User: The target is the sensory transduction regulator from Acidaminococcus.

Target sequence: MEYNKGNSKKGRDPMNKRAERFKKFIADQKVEGFTIEEPKSEPNNLVLFRSNFRMDGNLLPFGIFVDDTPFAMIRVVVVAEALRDDNEKEVTGLINQLNLKYKPYKFYIDGAKNLMAESCVIFRDGEDAVGDMLLFVLNLAQQDLGKEYKAIMQTVWGKGSEDKKQN

Starting nanobody, numbered sequentially rather than by an antibody scheme: QLQLVESGGGLVQPGGSLRLSCEASGFISDSLSRYWYRQAPGKQRELVAFISSNGNSLYADSVKGRFTISRDNAKNTVYLQMNSLRPEDTAIYYCVTSDLGVRGYRRYWGKGTPVTVSS

Modelled complex:
């Protein structure tokens, strides 16, 4: 006897409720371009939504990290491997200025020297506007990074020998 | 450990074609995006082509219409079909996968495969 339900096991491992609400919300809003991963090795039933912003011919990877805690994280890779010995003062100054200018994000250098922008969205128990809250911050981040992107790239790559190598 | 191995590079005359392959060994999620970068002598690495996990692609302006990226997830392989090759396409071509995870962002680079376009 053949079984016609090869995916019935997915119905036995439900996605965390906030992630299910966001998944439904982006489907209802016809938002395309997300991939969804449920890394089983991670705690708190984490669900990871990945996509990219497009800026000046570059792709900025981002992820939305939704788990069972009250906190969801929106994390954007603004410039991969941005920090070098020859630009540390300029990049650090830029980060300080961006953090002074913007309330919703922190800008920082991660352990692999990437320039990151990150927002934490905090949910109360019973929050039913999860999709609206996440999409609002995401759209705001895209707009604000779009305004800053050329200046960010000039600071990271505009110093000295790196610009001359491109020529 | 994840390893990316490019193949298919070589010497080709202008106007010729090459097909690059990049096979992943070790763990790789189908949800990760795949990239081709290149680096010509004395120049910085530049993005050539990108393909998302759901098949959307993007190309550098300099290669649009000549290059095609594709992926075969069953084989953990990404391809770059390069047609109408020019001397300016001469570079080392790198296969790249990136993973944006809980602990940060990591890029995994292949060792590269050289492509030379000359008459």
């Amino acid at each position: 006897m053949e079984y016609n339900k090869g995916n019935s096991k997915k119905g036995r491992d439900p996605m965390n409720k906030r992630a299910e609400r966001f998944k439904k919300f982006i489907a209802d809003q016809k938002v395309e371009g997300f991939t969804i991963e449920e890394p089983k090795s991670e705690p708190n039933n984490l669900v990871l939504f990945r996509s990219n912003f497009r800026m000046d011919g570059n792709l900025l990877p981002f992820g939305i990290f939704v788990d069972d805690t009250p906190f969801a994280m929106i994390r954007v890779v603004v410039v991969a491997e941005a920090l070098r010995d020859d630009n540390e003062k300029e990049v650090t100054g830029l980060i300080n200025q961006l953090n002074l200018k913007y309330k919703p994000y922190k800008f920082y250098i991660d352990g692999a020297k990437n320039l990151m922008a990150e927002s934490c969205v905090i949910f109360r128990d019973g929050e039913d506007a999860v999709g609206d809250m996440l999409l609002f911050v995401l759209n705001l981040a895209q707009q604000d990074l779009g305004k800053e992107y050329k200046a960010i790239m000039q600071t990271v790559w505009g110093k000295g020998s790196e610009d001359k190598k491109q020529n | 450990q994840l390893q990316l191995v490019e193949s298919g590079g070589g010497l080709v005359q202008p106007g010729g074609s090459l097909r690059l392959s990049c096979e992943a060994s070790g763990f790789i999620s189908d949800s990760l995006s795949r990239y081709w970068y290149r680096q010509a002598p004395g120049k910085q690495r530049e993005l050539v082509a990108f393909i998302s996990s759901n098949g959307n692609s993007l190309y550098a302006d300099s290669v649009k219409g000549r290059f095609t990226i594709s992926r075969d997830n069953a084989k953990n392989t990404v391809y770059l079909q390069m047609n109408s090759l020019r001397p300016e396409d001469t570079a080392i071509y790198y296969c790249v996968t990136s993973d944006l995870g809980v602990r940060g962002y990591r890029r995994y680079w292949g060792k590269g495969t050289p492509v030379t376009v000359s008459s």

Reply: All structures and binding changes here come from a model's predictions of each interface, not from measurements.

User: The binder's L100, in CDR3, rests against target P61, F62, R75 and V77 and makes a backbone hydrogen bond to target R50. Should I expect L100W to boost binding?

Reply: No, expect a decline. Tryptophan reaches further, to target L48, G63, F65 and M116, but the binder's G101 and V102 lose their backbone hydrogen bonds to target R75. Its bulk probably displaces the neighboring loop.

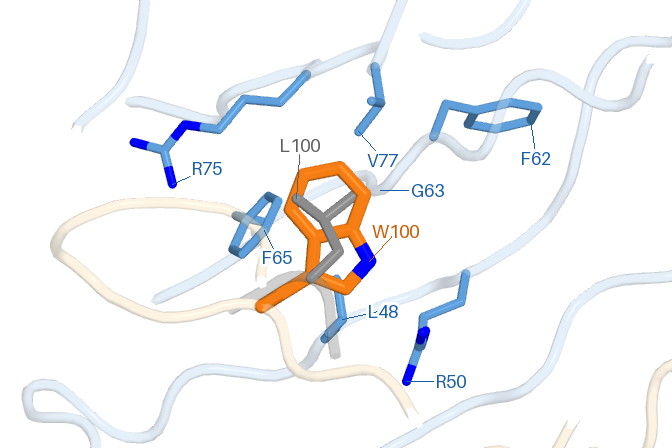
L100W beside target L48, R50, F62, G63, F65, R75 and V77, with the old side chain gray, the new one orange and target residues blue. Only one of the repeated predictions is pictured each time, with dashes for its possible hydrogen bonds; only those that persist from model to model count as bonds in the text.

User: The binder's D99, also in CDR3, forms a salt bridge with target R50. We are deciding what to keep, so should D99K bind worse than the starting design?

Reply: Yes, it is predicted to bind far worse. The model finds no reliable placement for this variant, plausibly because lysine turns attraction to R50 into repulsion.

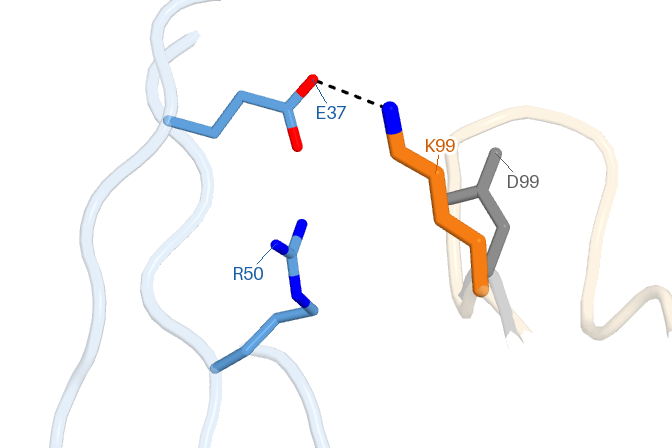
D99K with target E37 and R50.

User: Say whether D99Q, a neutral replacement at that salt bridge, hurts or helps.

Reply: It hurts predicted binding badly, again leaving the pose uncertain. Avoiding repulsion is apparently not enough, which suggests that the negative charge itself matters.

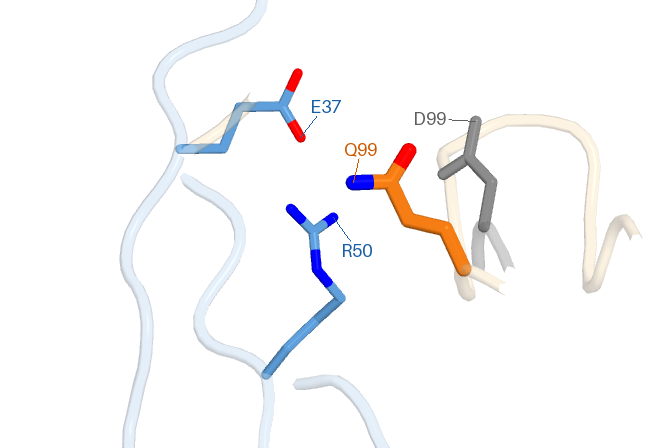
D99Q with target E37 and R50.

User: The binder's S33, in CDR1, has no consistent contact with the target. Should I expect S33D to boost binding?

Reply: Yes, a boost is likely. Aspartate gains a hydrogen bond to target N52, and its charge may also suit nearby target R50. This variant becomes the best design so far.

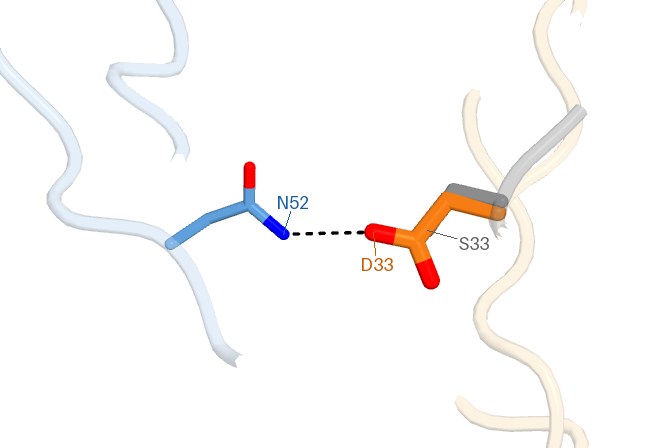
S33D with target N52.

User: The binder's L32, in CDR1, only grazes target R50, while its L100 lies on the patch around target P61 and V77. Should L32D with L100Y bind worse than the best design so far?

Reply: Yes, the prediction is worse. D32 holds no lasting contact, while Y100 covers much of the patch and hydrogen-bonds to the backbone of target R75. Among other shifts, binder D33 leaves target N52 and replaces binder D99 as the partner of target R50, and binder G101 loses its bond to target R75. Neither mutation can be blamed alone.

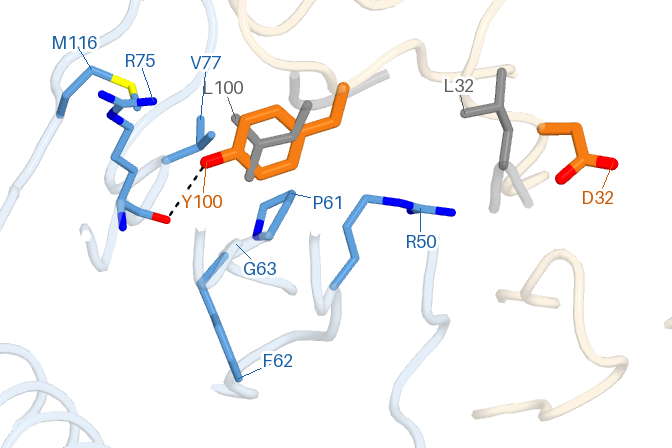
L100Y and L32D with target R50, P61, F62, G63, R75, V77 and M116.

User: In the binder's CDR2, S52 has no regular partner and S53 touches target T35. Say whether S52N with S53A hurts or helps.

Reply: The pair helps in the prediction, and both mutations join S33D in the best design so far. Both new residues lie against target T35. Binder R107 also gains contact with target A80, while binder L58 leaves target R54. A closer fit around T35 may explain the gain, though the credit cannot be divided.

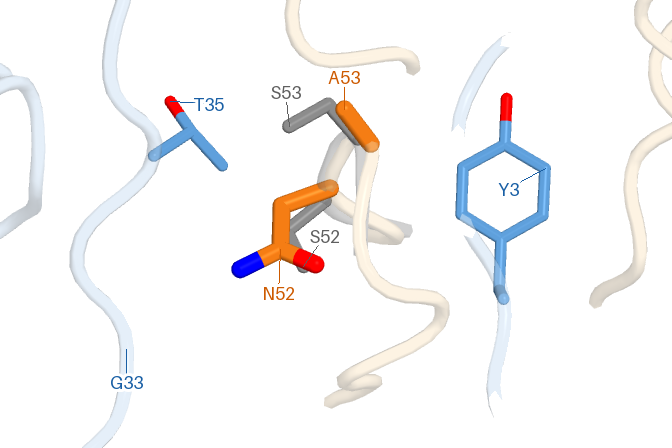
S52N and S53A with target Y3, G33 and T35.

User: The binder's R34, in CDR1, makes no stable target contact. Should I expect R34D to boost binding?

Reply: No, expect no real change, so R34 stays. Aspartate finds no partner either. Target R50 loses its bonds to binder D99 and L100 but gains a salt bridge with binder D33, which may compensate.

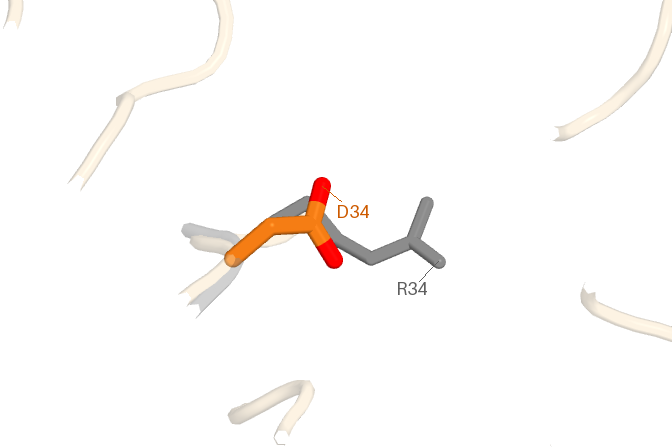
R34D, with no target residue close enough to draw.

User: The binder's F50, in CDR2, sits against target N52 and L59, and its R107, in CDR3, against target A80. Should F50T with R107V bind worse than the best design so far?

Reply: Yes, weaker binding is predicted. Threonine only brushes target L59, and valine has no dependable contact. The shorter side chains probably give up useful packing, although either could account for the decline.

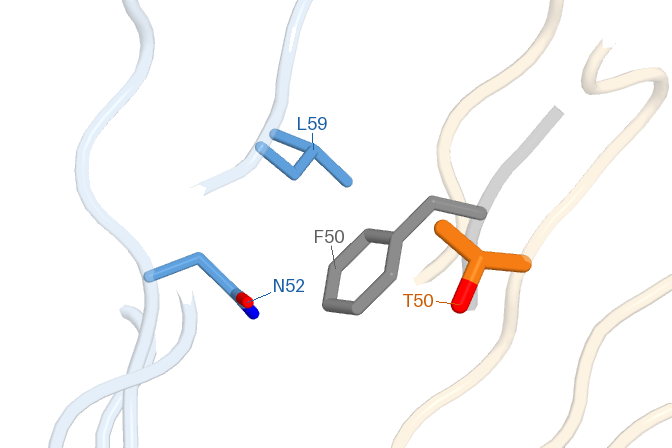
F50T with target N52 and L59.

User: The binder's Y59, in CDR2, lightly touches target R54. Say whether Y59F hurts or helps.

Reply: Neither, by the prediction, so Y59 is retained. Phenylalanine makes the same glancing contact, suggesting that the hydroxyl adds little. Binder R107 slips off target A80 at no evident cost.

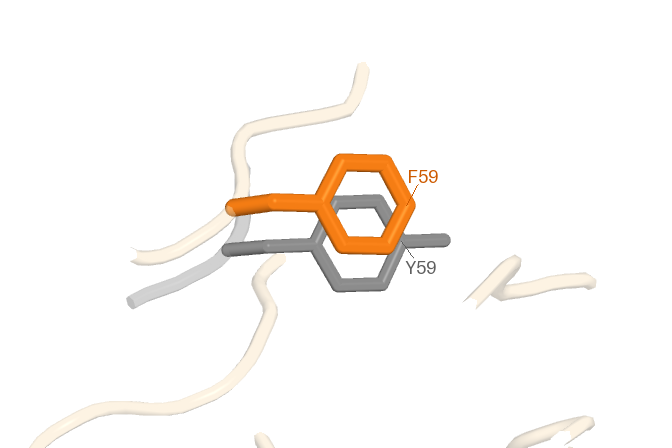
Y59F, with no target residue near enough to show.

User: Binder L32 and Y59 just skim target R50 and R54, respectively. Should I expect L32V with Y59L to boost binding?

Reply: No, expect about the same binding, and the pair is not carried forward. Neither new residue keeps a regular contact, while binder Y105 picks up target A80. Both mutated side chains seem peripheral.

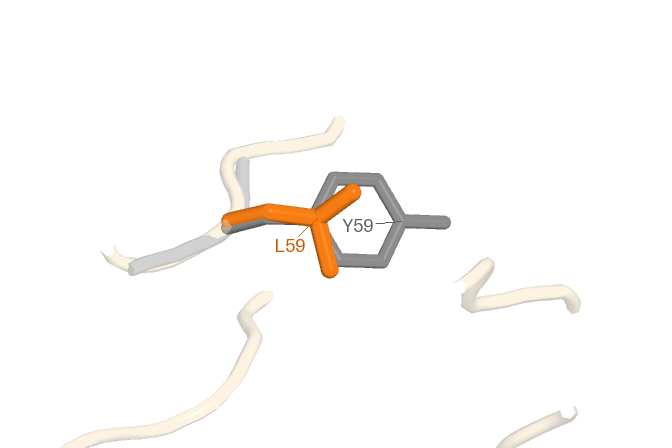
Y59L, with no target residue within drawing range.

User: The binder's V102, in CDR3, meets target E42 and F65 and makes a backbone hydrogen bond to target R75. Should V102M bind worse than the best design so far?

Reply: No, it is predicted to bind about equally well, and V102 stays. Methionine preserves those contacts and extends to target L46 and M73. The added contact brings no clear benefit, perhaps because holding a flexible side chain still has its own cost.

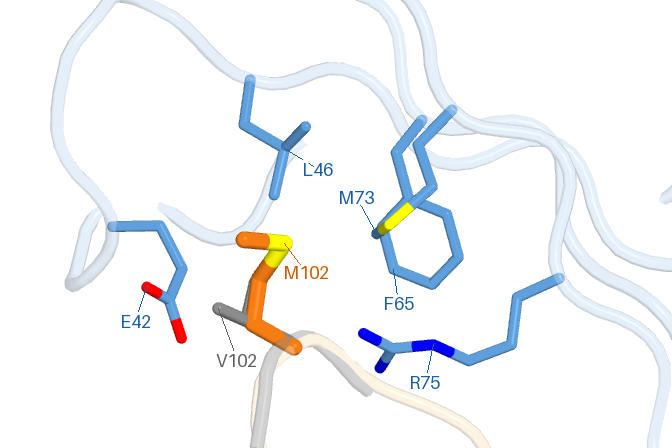
V102M with target E42, L46, F65, M73 and R75.

User: Binder R107 leans on target A80. Say whether R107Y hurts or helps.

Reply: It hurts predicted binding greatly. Tyrosine touches target A80 and E81 and hydrogen-bonds to E81, while binder L100 loses target P61. These contacts do not readily explain so large a drop. Losing positive charge near the acidic E81 may matter, which would also fit the variant containing R107V.

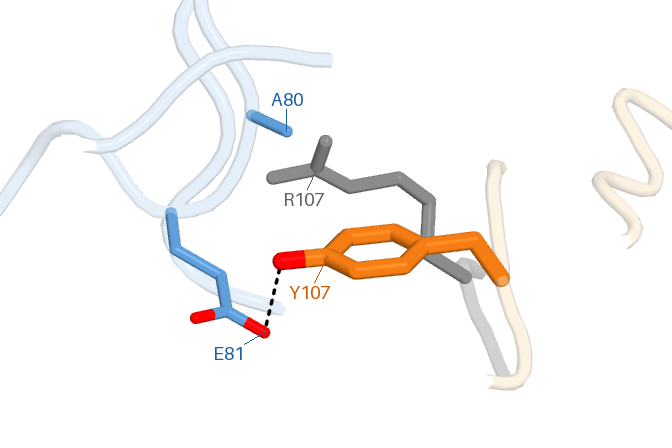
R107Y with target A80 and E81.

User: Binder L100 still contacts target P61, F62, R75 and V77, with a backbone bond to target R50. Should I expect L100F to boost binding?

Reply: Yes, stronger binding is likely, and L100F joins the best design so far. Phenylalanine loses the backbone bond but keeps the packing and extends it to target R50 and G63. Binder D33 gains a salt bridge and binder S31 a backbone bond with target R50, while some CDR2 packing is lost.

A plain ring may fill this largely nonpolar patch better than leucine without tryptophan's bulk. Tyrosine's hydroxyl might suit it less, but the accompanying L32D clouds that comparison.

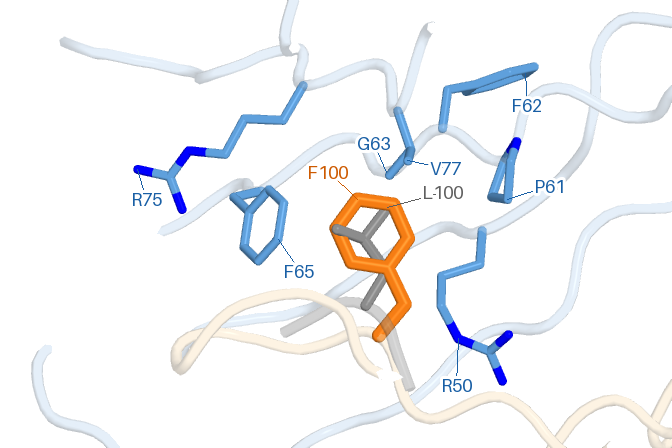
L100F with target R50, P61, F62, G63, F65, R75 and V77.

User: The binder's Y105, in CDR3, lies across target P61, V77 and A80 and makes a backbone hydrogen bond to target N114. Should Y105N bind worse than the best design so far?

Reply: Yes, far worse in the prediction. Asparagine keeps the backbone bond but packs only against V77, and binder F100 loses target P61 and R75 while gaining target F65. The tyrosine ring probably both covers the nonpolar surface and helps seat F100.

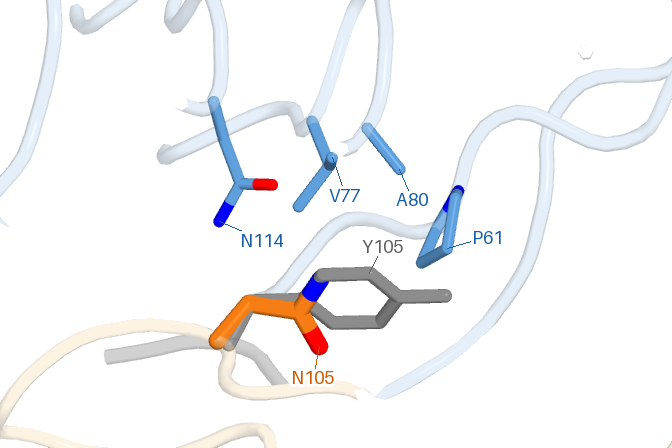
Y105N with target P61, V77, A80 and N114.

User: Binder S31, in CDR1, hydrogen-bonds to target E37 and, through the backbone, to target R50, while binder Y105 spans target P61, V77 and A80. Say whether S31E with Y105I hurts or helps.

Reply: It hurts computed binding severely, and the binder shifts on the target. E31 keeps the backbone bond but puts a negative charge beside E37. I105 touches only V77 and loses the bond to target N114. Repulsion and loss of the ring may both contribute, but this variant does not separate them.

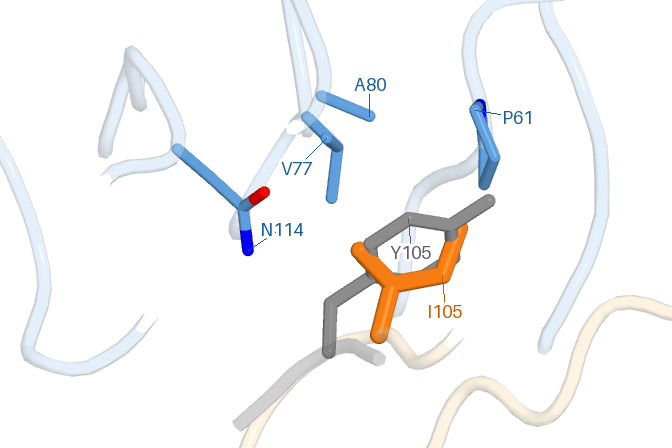
Y105I with target P61, V77, A80 and N114.

User: Which design comes out best overall?

Reply: The one carrying S33D, S52N, S53A and L100F, which is predicted to bind far better than the start, with a confidently modelled interface.

Its sequence: QLQLVESGGGLVQPGGSLRLSCEASGFISDSLDRYWYRQAPGKQRELVAFINANGNSLYADSVKGRFTISRDNAKNTVYLQMNSLRPEDTAIYYCVTSDFGVRGYRRYWGKGTPVTVSS

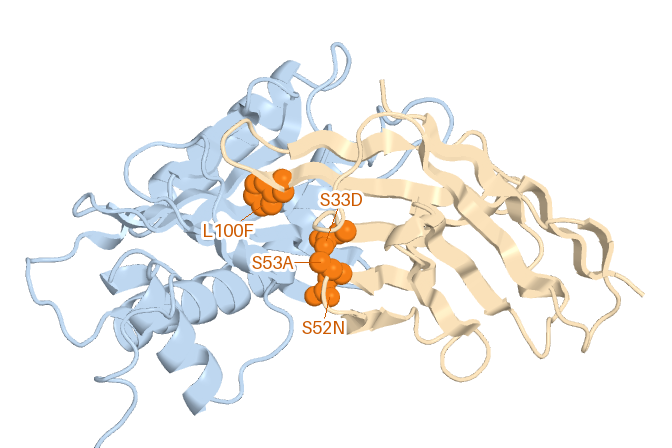
The final complex, with the target pale blue, the binder pale orange and the side chains that differ from the start as orange spheres.

User: What does this target want from a binder?

Reply: The predictions favor two aromatic residues in CDR3, F100 and Y105, over the patch around target P61 and V77, with complementary charges around them. Target R50 appears to want acidic partners. Binder D33 makes that salt bridge in the final design, and binder D99 is worth keeping because both replacements fare badly in the starting design. Binder R107 supplies a positive charge that ends up paired with target E81.

Further out, the predictions support a small polar S31 facing target E37, a large nonpolar F50 against target L59, and the binder's N52 and A53 near target G33 to T35, though all this evidence comes from paired mutations. The substitutions at binder positions 34, 59 and 102 make little predicted difference.

The predictions argue against tryptophan at binder position 100, removing the ring at 105, giving up the charge at 99 or 107, and probably placing an acid beside target E37. Extra contacts alone are a poor guide, as L100W, V102M and R107Y each reach more of the target without improving predicted binding.